Designing a minibinder against a Flavobacterium response regulator receiver domain

This site posed the problem of covering exposed hydrocarbon while accommodating the charges around it. On the target, a response regulator receiver domain-containing protein from Flavobacterium, a helical face of isoleucine, leucine and proline lay among lysines and an aspartate. All structures and binding outcomes here were computed, and none was measured.

The target sequence: MKKHIFIIDDDPISIIILKKNLELIAISEEIVTFSNGKDAFNHLEKEYLKNEQYVIFLDINMPEMNGWEFLNKVEHLITSQNTSIYLLTSSINKADMEKAKQFLLIEKYLSKPICKEVLIEIKEKNKL

The 84-residue starting binder: SREEFDRILRVLVELGDGDLFEEIFDAVPESERRRFLRLARRFVERQRERLRAEEGDDDEERREARREFREGVDRLEAFVRRAD

This is the structural model for those sequences.
Amino acid sequence: MKKHIFIIDDDPISIIILKKNLELIAISEEIVTFSNGKDAFNHLEKEYLKNEQYVIFLDINMPEMNGWEFLNKVEHLITSQNTSIYLLTSSINKADMEKAKQFLLIEKYLSKPICKEVLIEIKEKNKL
Amino acid sequence: SREEFDRILRVLVELGDGDLFEEIFDAVPESERRRFLRLARRFVERQRERLRAEEGDDDEERREARREFREGVDRLEAFVRRAD
Repeated sequence: MKKHIFIIDDDPISIIILKKNLELIAISEEIVTFSNGKDAFNHLEKEYLKNEQYVIFLDINMPEMNGWEFLNKVEHLITSQNTSIYLLTSSINKADMEKAKQFLLIEKYLSKPICKEVLIEIKEKNKL
Repeated sequence: SREEFDRILRVLVELGDGDLFEEIFDAVPESERRRFLRLARRFVERQRERLRAEEGDDDEERREARREFREGVDRLEAFVRRAD
């Protein structure tokens, strides 16, 4: 089964750090990055396949289309059966944590940068 | 923000890669680069003070981790001096 890893974050520093950390834990899958939610949505709308696996690291705070708006747009397109989304924030808060529970697509709500131990857990859970 | 840069700098020291320092610095907006370098310099100073205060040997694993961290701080300092 083909496996996809997406990073959706408007902060190039966050993308660089996460991509490097994934490479350091021996992720062999191609990592595709998007600097905004619109480009990520357009890619999924065109290329998403129900018989392939997707692991998505999604930043909440993005201009124009934030992480929540992205989730609302993709909920009719993608499914939690083959897609796991890890929602990222610079600062954990209770209101957003409770909001995240309302989305089946969201596997976990995490603070940036994601530590190596948590990334290893994500790798193992998704059989990457 | 300052807290965000501090968090980034700790990760950079742990990863210990000069190419990563360049990539991150190139991604910092030009208007923030002087501030980033100033914060990185202060971060290096704080880490060196902490490392000096942590004298006294534990087991071998802890000594090796401290040595690796010090090497990362050295590499970051060298980058900061070169970029200045």

The binder's first two helices met the target's Pro12, Ile13, Ile16, Ile17, Lys20, Leu24 and Pro113, and binder Asp17, in the connecting loop, formed a salt bridge with Lys20. Every edit below was to the binder, and each variant was compared with the current lead, initially this starting design.

For the glutamate 23 to alanine variant, we'd expect much weaker binding than the current lead's. Glu23, on the second helix, had lain against target Ile16, and without it no reliable complex was predicted. Its methylene groups probably provided cover that alanine was too short to supply.

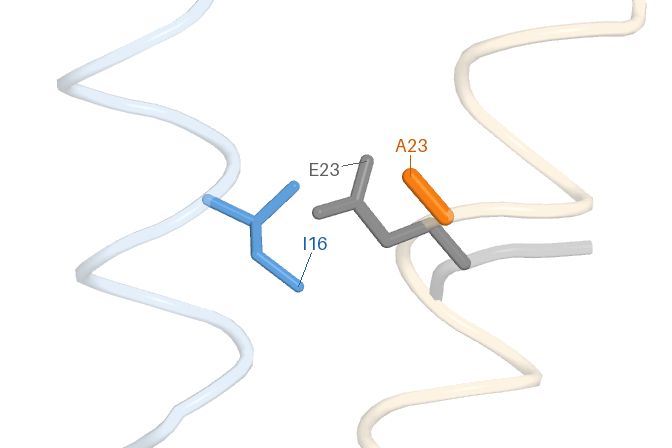
Glutamate 23 to alanine beside target Ile16, with the old side chain gray, the new one orange and the target's residues blue. Here and below, any dashes link polar atoms that lie close in one sampled model; the discussion ignores those that don't recur across predictions.

With leucine 15 changed to alanine, the modelled interface bound worse. Leu15, on the first helix, had rested on target Leu24. The variant's placement was uncertain, but losing that hydrophobic contact was a plausible cause.

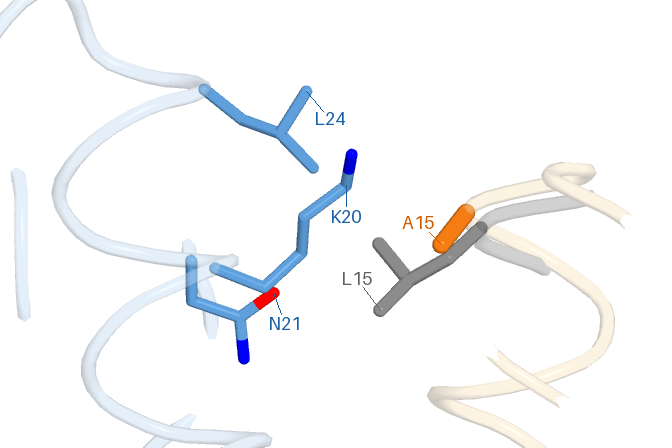
Leucine 15 to alanine, with target Lys20, Asn21 and Leu24.

A variant combining arginine 7 to tryptophan, valine 11 to tyrosine, isoleucine 24 to methionine and valine 28 to tyrosine was predicted to bind far more loosely. Arg7 had hydrogen-bonded to the backbone of target Lys112, Ile24 had covered target Ile13 and Ile16, and both valines had only grazed the target. No dependable arrangement emerged; three new aromatic rings may have crowded the interface.

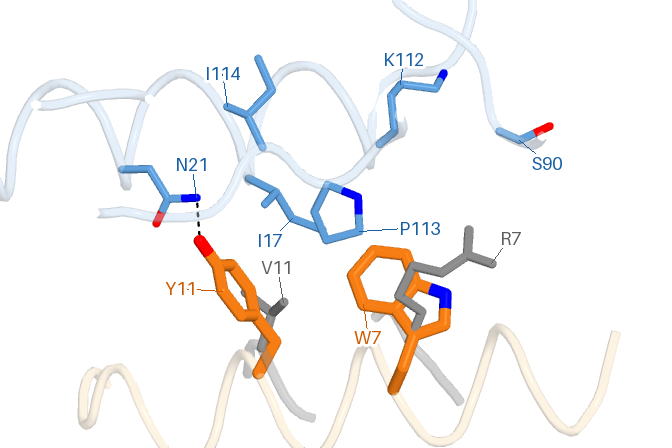
Arginine 7 to tryptophan and valine 11 to tyrosine, with target Ile17, Asn21, Ser90, Lys112, Pro113 and Ile114.

Glutamate 4 to alanine, valine 11 to tryptophan and leucine 20 to glutamine were evaluated together, and the computed call was unfavorable. They removed a like charge near target Asp11, added bulk near target Ile17 and Pro113, and made the residue against target Lys20 polar. With the docking unresolved, no single edit could be blamed.

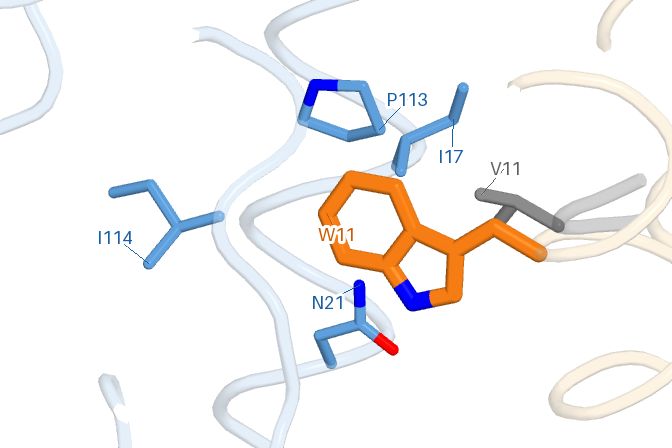
Valine 11 to tryptophan, laid onto the earlier design's pose, with target Ile17, Asn21, Pro113 and Ile114.

In the variant with arginine 7 to methionine, valine 11 to phenylalanine, leucine 20 to valine and glutamate 23 to phenylalanine, the predicted interaction was greatly weakened. The original residues had reached target Lys112, Pro113, Lys20 and Ile16, whereas the variant found no convincing fit. An aromatic at binder position 11 was again suspect, though never tested alone.

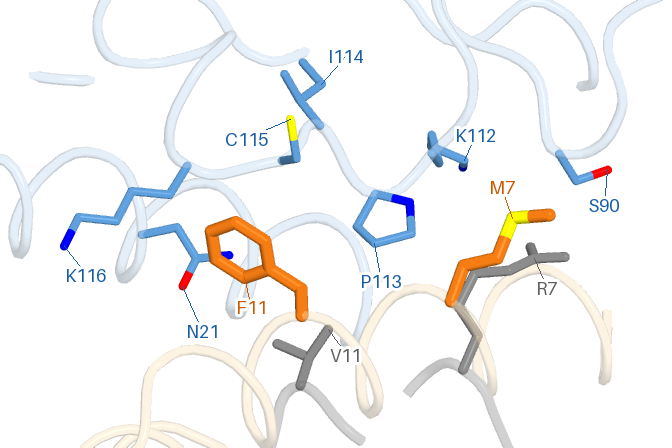
Valine 11 to phenylalanine and arginine 7 to methionine, with target residues including Ser90, Lys112 and Pro113.

For arginine 7 to alanine, we'd expect binding on par with the current lead's. Alanine still touched target Pro113 but lost the hydrogen bond to Lys112. Meanwhile, binder Val11 settled against target Ile17, Leu15 reached target Lys20, and Glu4 no longer sat close to target Asp11, perhaps compensating. The edit was not kept.

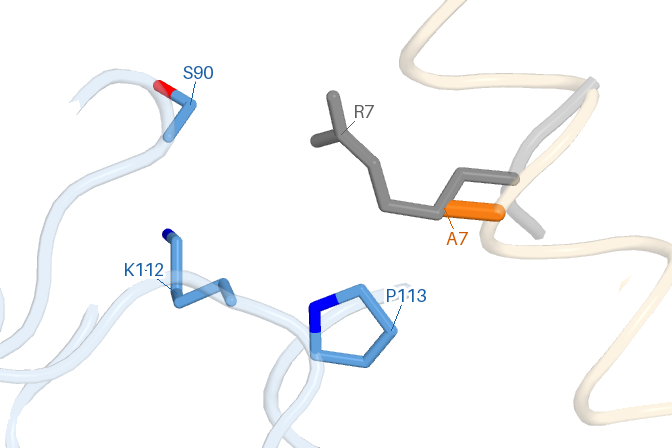
Arginine 7 to alanine, with target Ser90, Lys112 and Pro113.

With glutamate 4 to arginine, leucine 15 to isoleucine and alanine 78 to glutamate, the modelled interface bound better. Arg4 replaced the repulsion from target Asp11 with a salt bridge, and Ile15 touched target Lys20 as well as Leu24. Binder Arg7 gained a hydrogen bond to the backbone of target Ser90, while position 78, on the fourth helix, made no lasting contact before or after. Charge pairing and broader packing could both have helped, and all three edits entered the current lead.

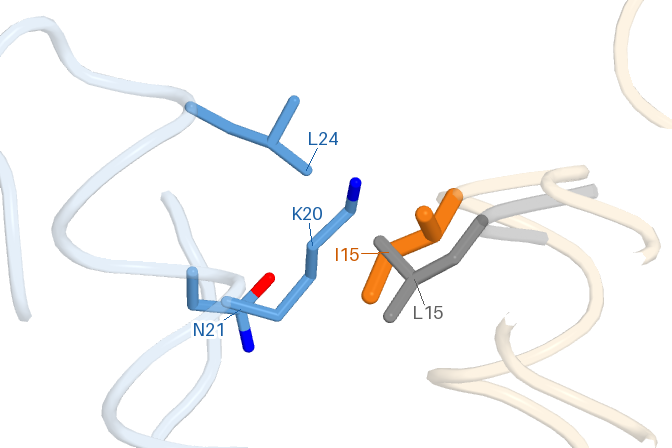
Leucine 15 to isoleucine, with target Lys20, Asn21 and Leu24.

Changing leucine 12 to phenylalanine was predicted to loosen binding sharply. Leu12, on the first helix, had brushed target Ile17, but the ring made no steady contact. Binder Ile8 lost its hold on Ile17 as Val11 gained one, suggesting that the ring had disturbed how the helix sat.

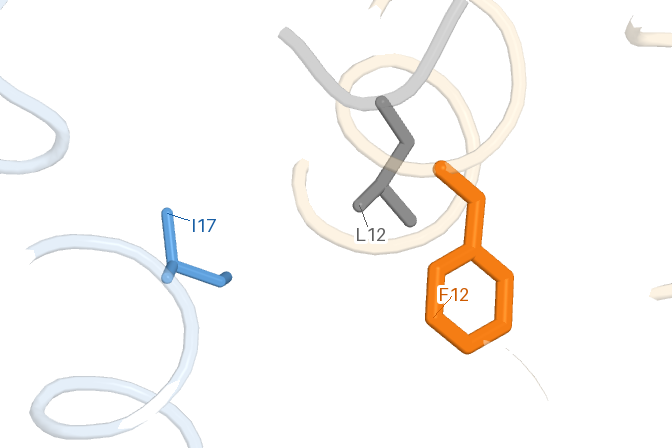
Leucine 12 to phenylalanine, with target Ile17.

For isoleucine 24 to arginine, the computed call was strongly unfavorable. In the current lead, Ile24 had nestled among target Ile13, Ile16 and Ile17, and the variant could not be placed reliably. That hydrocarbon cluster probably offered neither room for a long side chain nor a partner for its charge.

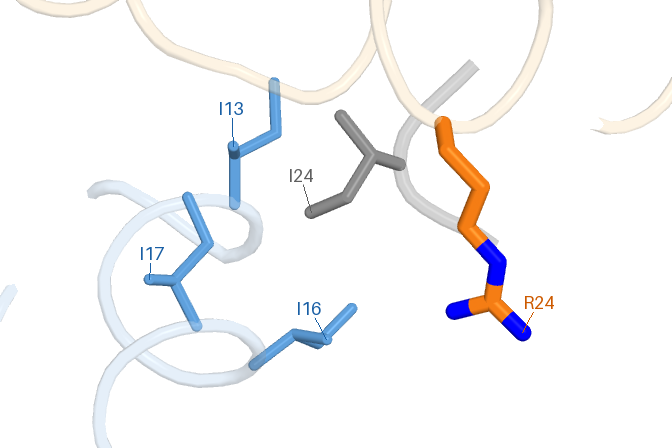
Isoleucine 24 to arginine, with target Ile13, Ile16 and Ile17.

In the arginine 4 to glycine variant, the predicted interaction was weakened. The salt bridge to target Asp11 disappeared, with no stable contact in its place. This supported a role for the charge pair, although glycine could also have destabilized the binder's first helix.

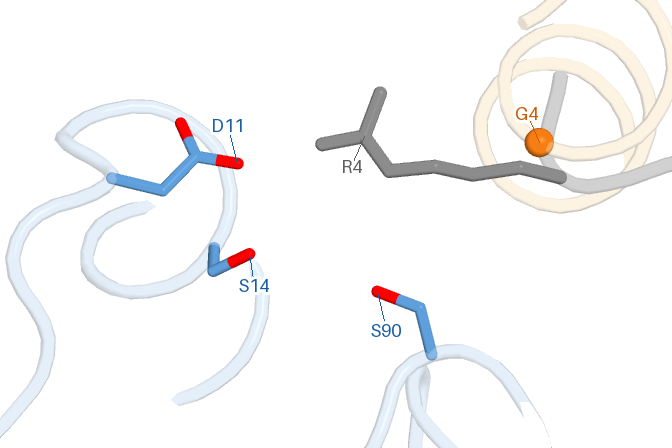
Arginine 4 to glycine, with target Asp11, Ser14 and Ser90.

For leucine 20 to valine, phenylalanine 21 to methionine, glutamate 23 to arginine and alanine 27 to asparagine together, we'd expect stronger binding. On the second helix, Asn27 packed against target Pro12 and Ile13, where alanine had only skimmed Ile13 and Ile16. Val20 kept the contact with target Lys20, though binder Asp17 stopped packing there, and position 21 stayed off the interface. Arg23 still covered target Ile16, suggesting that reach mattered more there than the sign of the charge. No edit was isolated, and all four were carried forward.

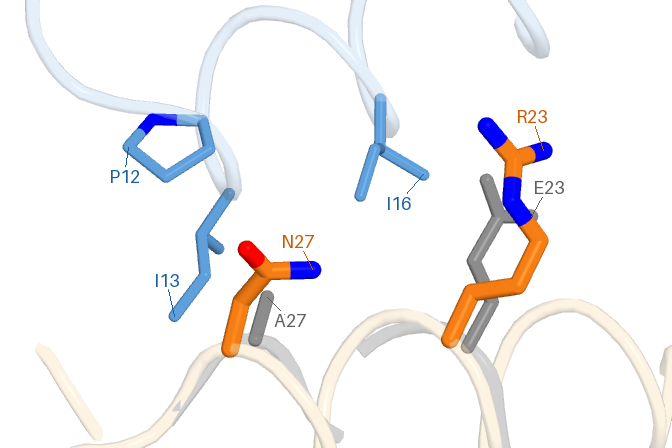
Alanine 27 to asparagine and glutamate 23 to arginine, with target Pro12, Ile13 and Ile16.

With isoleucine 8 to methionine, isoleucine 15 to valine, valine 20 to proline and asparagine 27 to phenylalanine, the modelled interface bound far worse. All four positions had touched the target, spanning Pro12 to Leu24, and no trustworthy complex remained. Proline may have distorted the second helix, but the causes could not be separated.

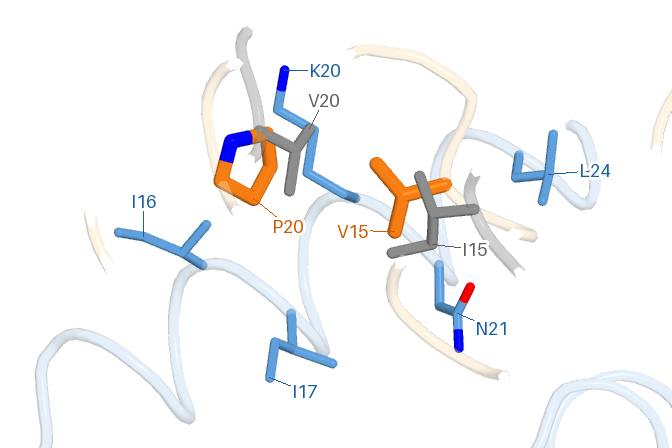
Isoleucine 15 to valine and valine 20 to proline, with target Ile16, Ile17, Lys20, Asn21 and Leu24.

The isoleucine 24 to valine variant was predicted to bind more tightly and became the current lead. Valine packed against only target Ile13, where isoleucine had also reached Ile16 and Ile17. These contacts did not explain the gain; possibly the smaller side chain let the helices seat more comfortably.

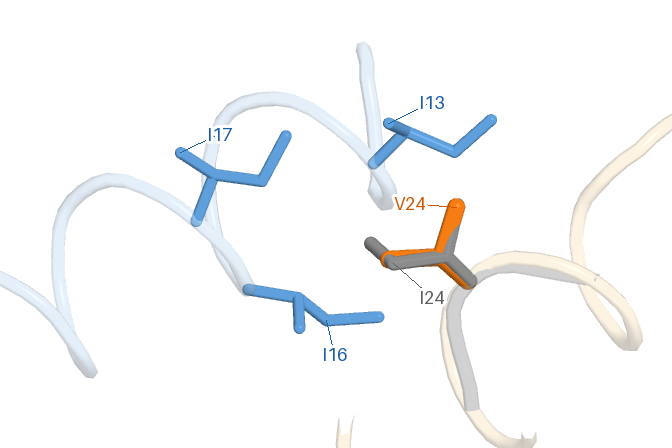
Isoleucine 24 to valine, with target Ile13, Ile16 and Ile17.

Isoleucine 8 to methionine, isoleucine 15 to phenylalanine, aspartate 17 to glutamate and valine 28 to leucine together drew a strongly unfavorable prediction. Ile8 had covered target Ile13 and Ile17, Ile15 had met Lys20, Asn21 and Leu24, Asp17 had paired with Lys20, and Val28 had grazed Ile13. The new arrangement was uncertain, but every replacement was longer, so crowding was plausible.

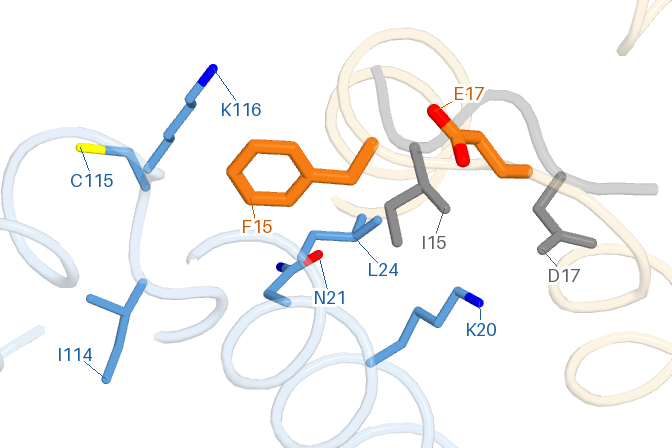
Isoleucine 15 to phenylalanine and aspartate 17 to glutamate, with target residues including Lys20, Asn21 and Leu24.

In the valine 11 to alanine variant, the computed interaction was strengthened. Alanine kept valine's contacts with target Ile17 and Pro113. Binder Glu14 gained a backbone hydrogen bond to target Lys116, Ile15 reached target Ile17, and Val24 reached target Ile16. Less bulk probably allowed a closer approach, consistent with the poor showing of variants carrying aromatics here. The edit was kept.

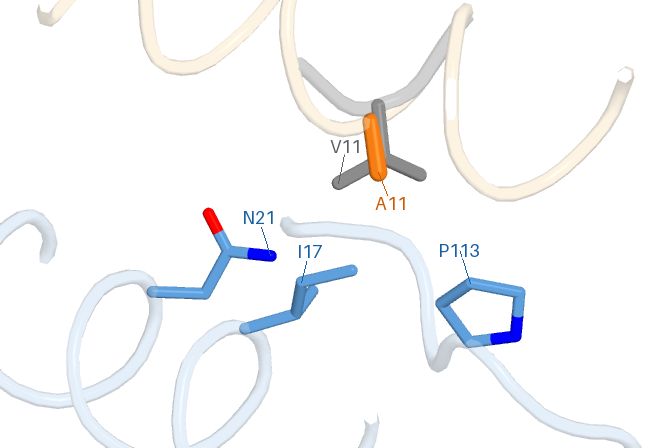
Valine 11 to alanine, with target Ile17, Asn21 and Pro113.

For valine 24 to leucine, we'd expect much weaker binding. Leucine kept target Ile13 but traded Ile16 for Ile17, while binder Glu14 lost its bond to target Lys116 and Asn27 its contact with Ile13. Since valine had also outperformed isoleucine, the extra bulk probably shifted the binder out of its closest fit.

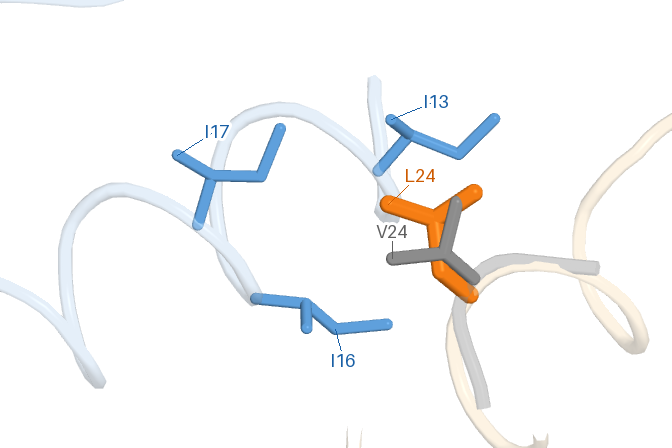
Valine 24 to leucine, with target Ile13, Ile16 and Ile17.

The best design overall was the valine 11 to alanine variant, which also carried Arg4, Ile15, Val20, Met21, Arg23, Val24, Asn27 and Glu78. Its interface was confidently modelled, and its predicted binding was far better than the starting design's.

Its sequence: SRERFDRILRALVEIGDGDVMERVFDNVPESERRRFLRLARRFVERQRERLRAEEGDDDEERREARREFREGVDRLEEFVRRAD

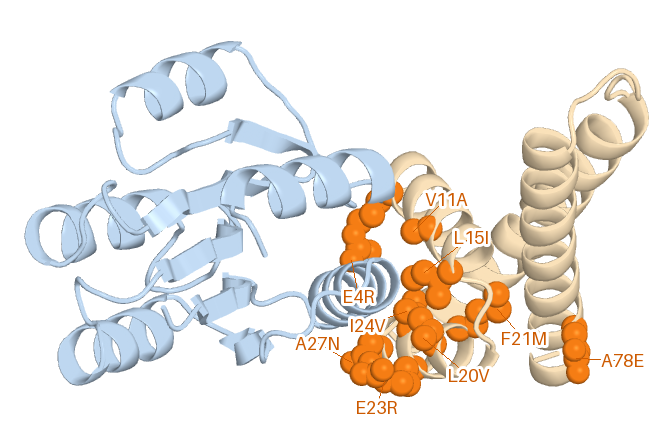
The final complex, with the target pale blue, the binder pale orange and side chains that differ from the start as orange spheres.

The predictions favored compact hydrophobic side chains against the target's Ile13, Ile16 and Ile17, with alanine at binder position 11 and valine at 24 the clearest preferences. Binder Ile8 and Ile15 completed that cover, the latter extending to target Leu24. Around this core, the favored design had a positive residue at 4 for target Asp11, aspartate at 17 for target Lys20, and a long side chain at 23 over target Ile16. Val20 and Asn27 suited the edges but were never tested singly, and Arg7 appeared dispensable in the starting design. The predictions argued against leucine or arginine at 24, phenylalanine at 12, glycine at 4 and alanine at 15 or 23, and, less directly, against aromatics at 11.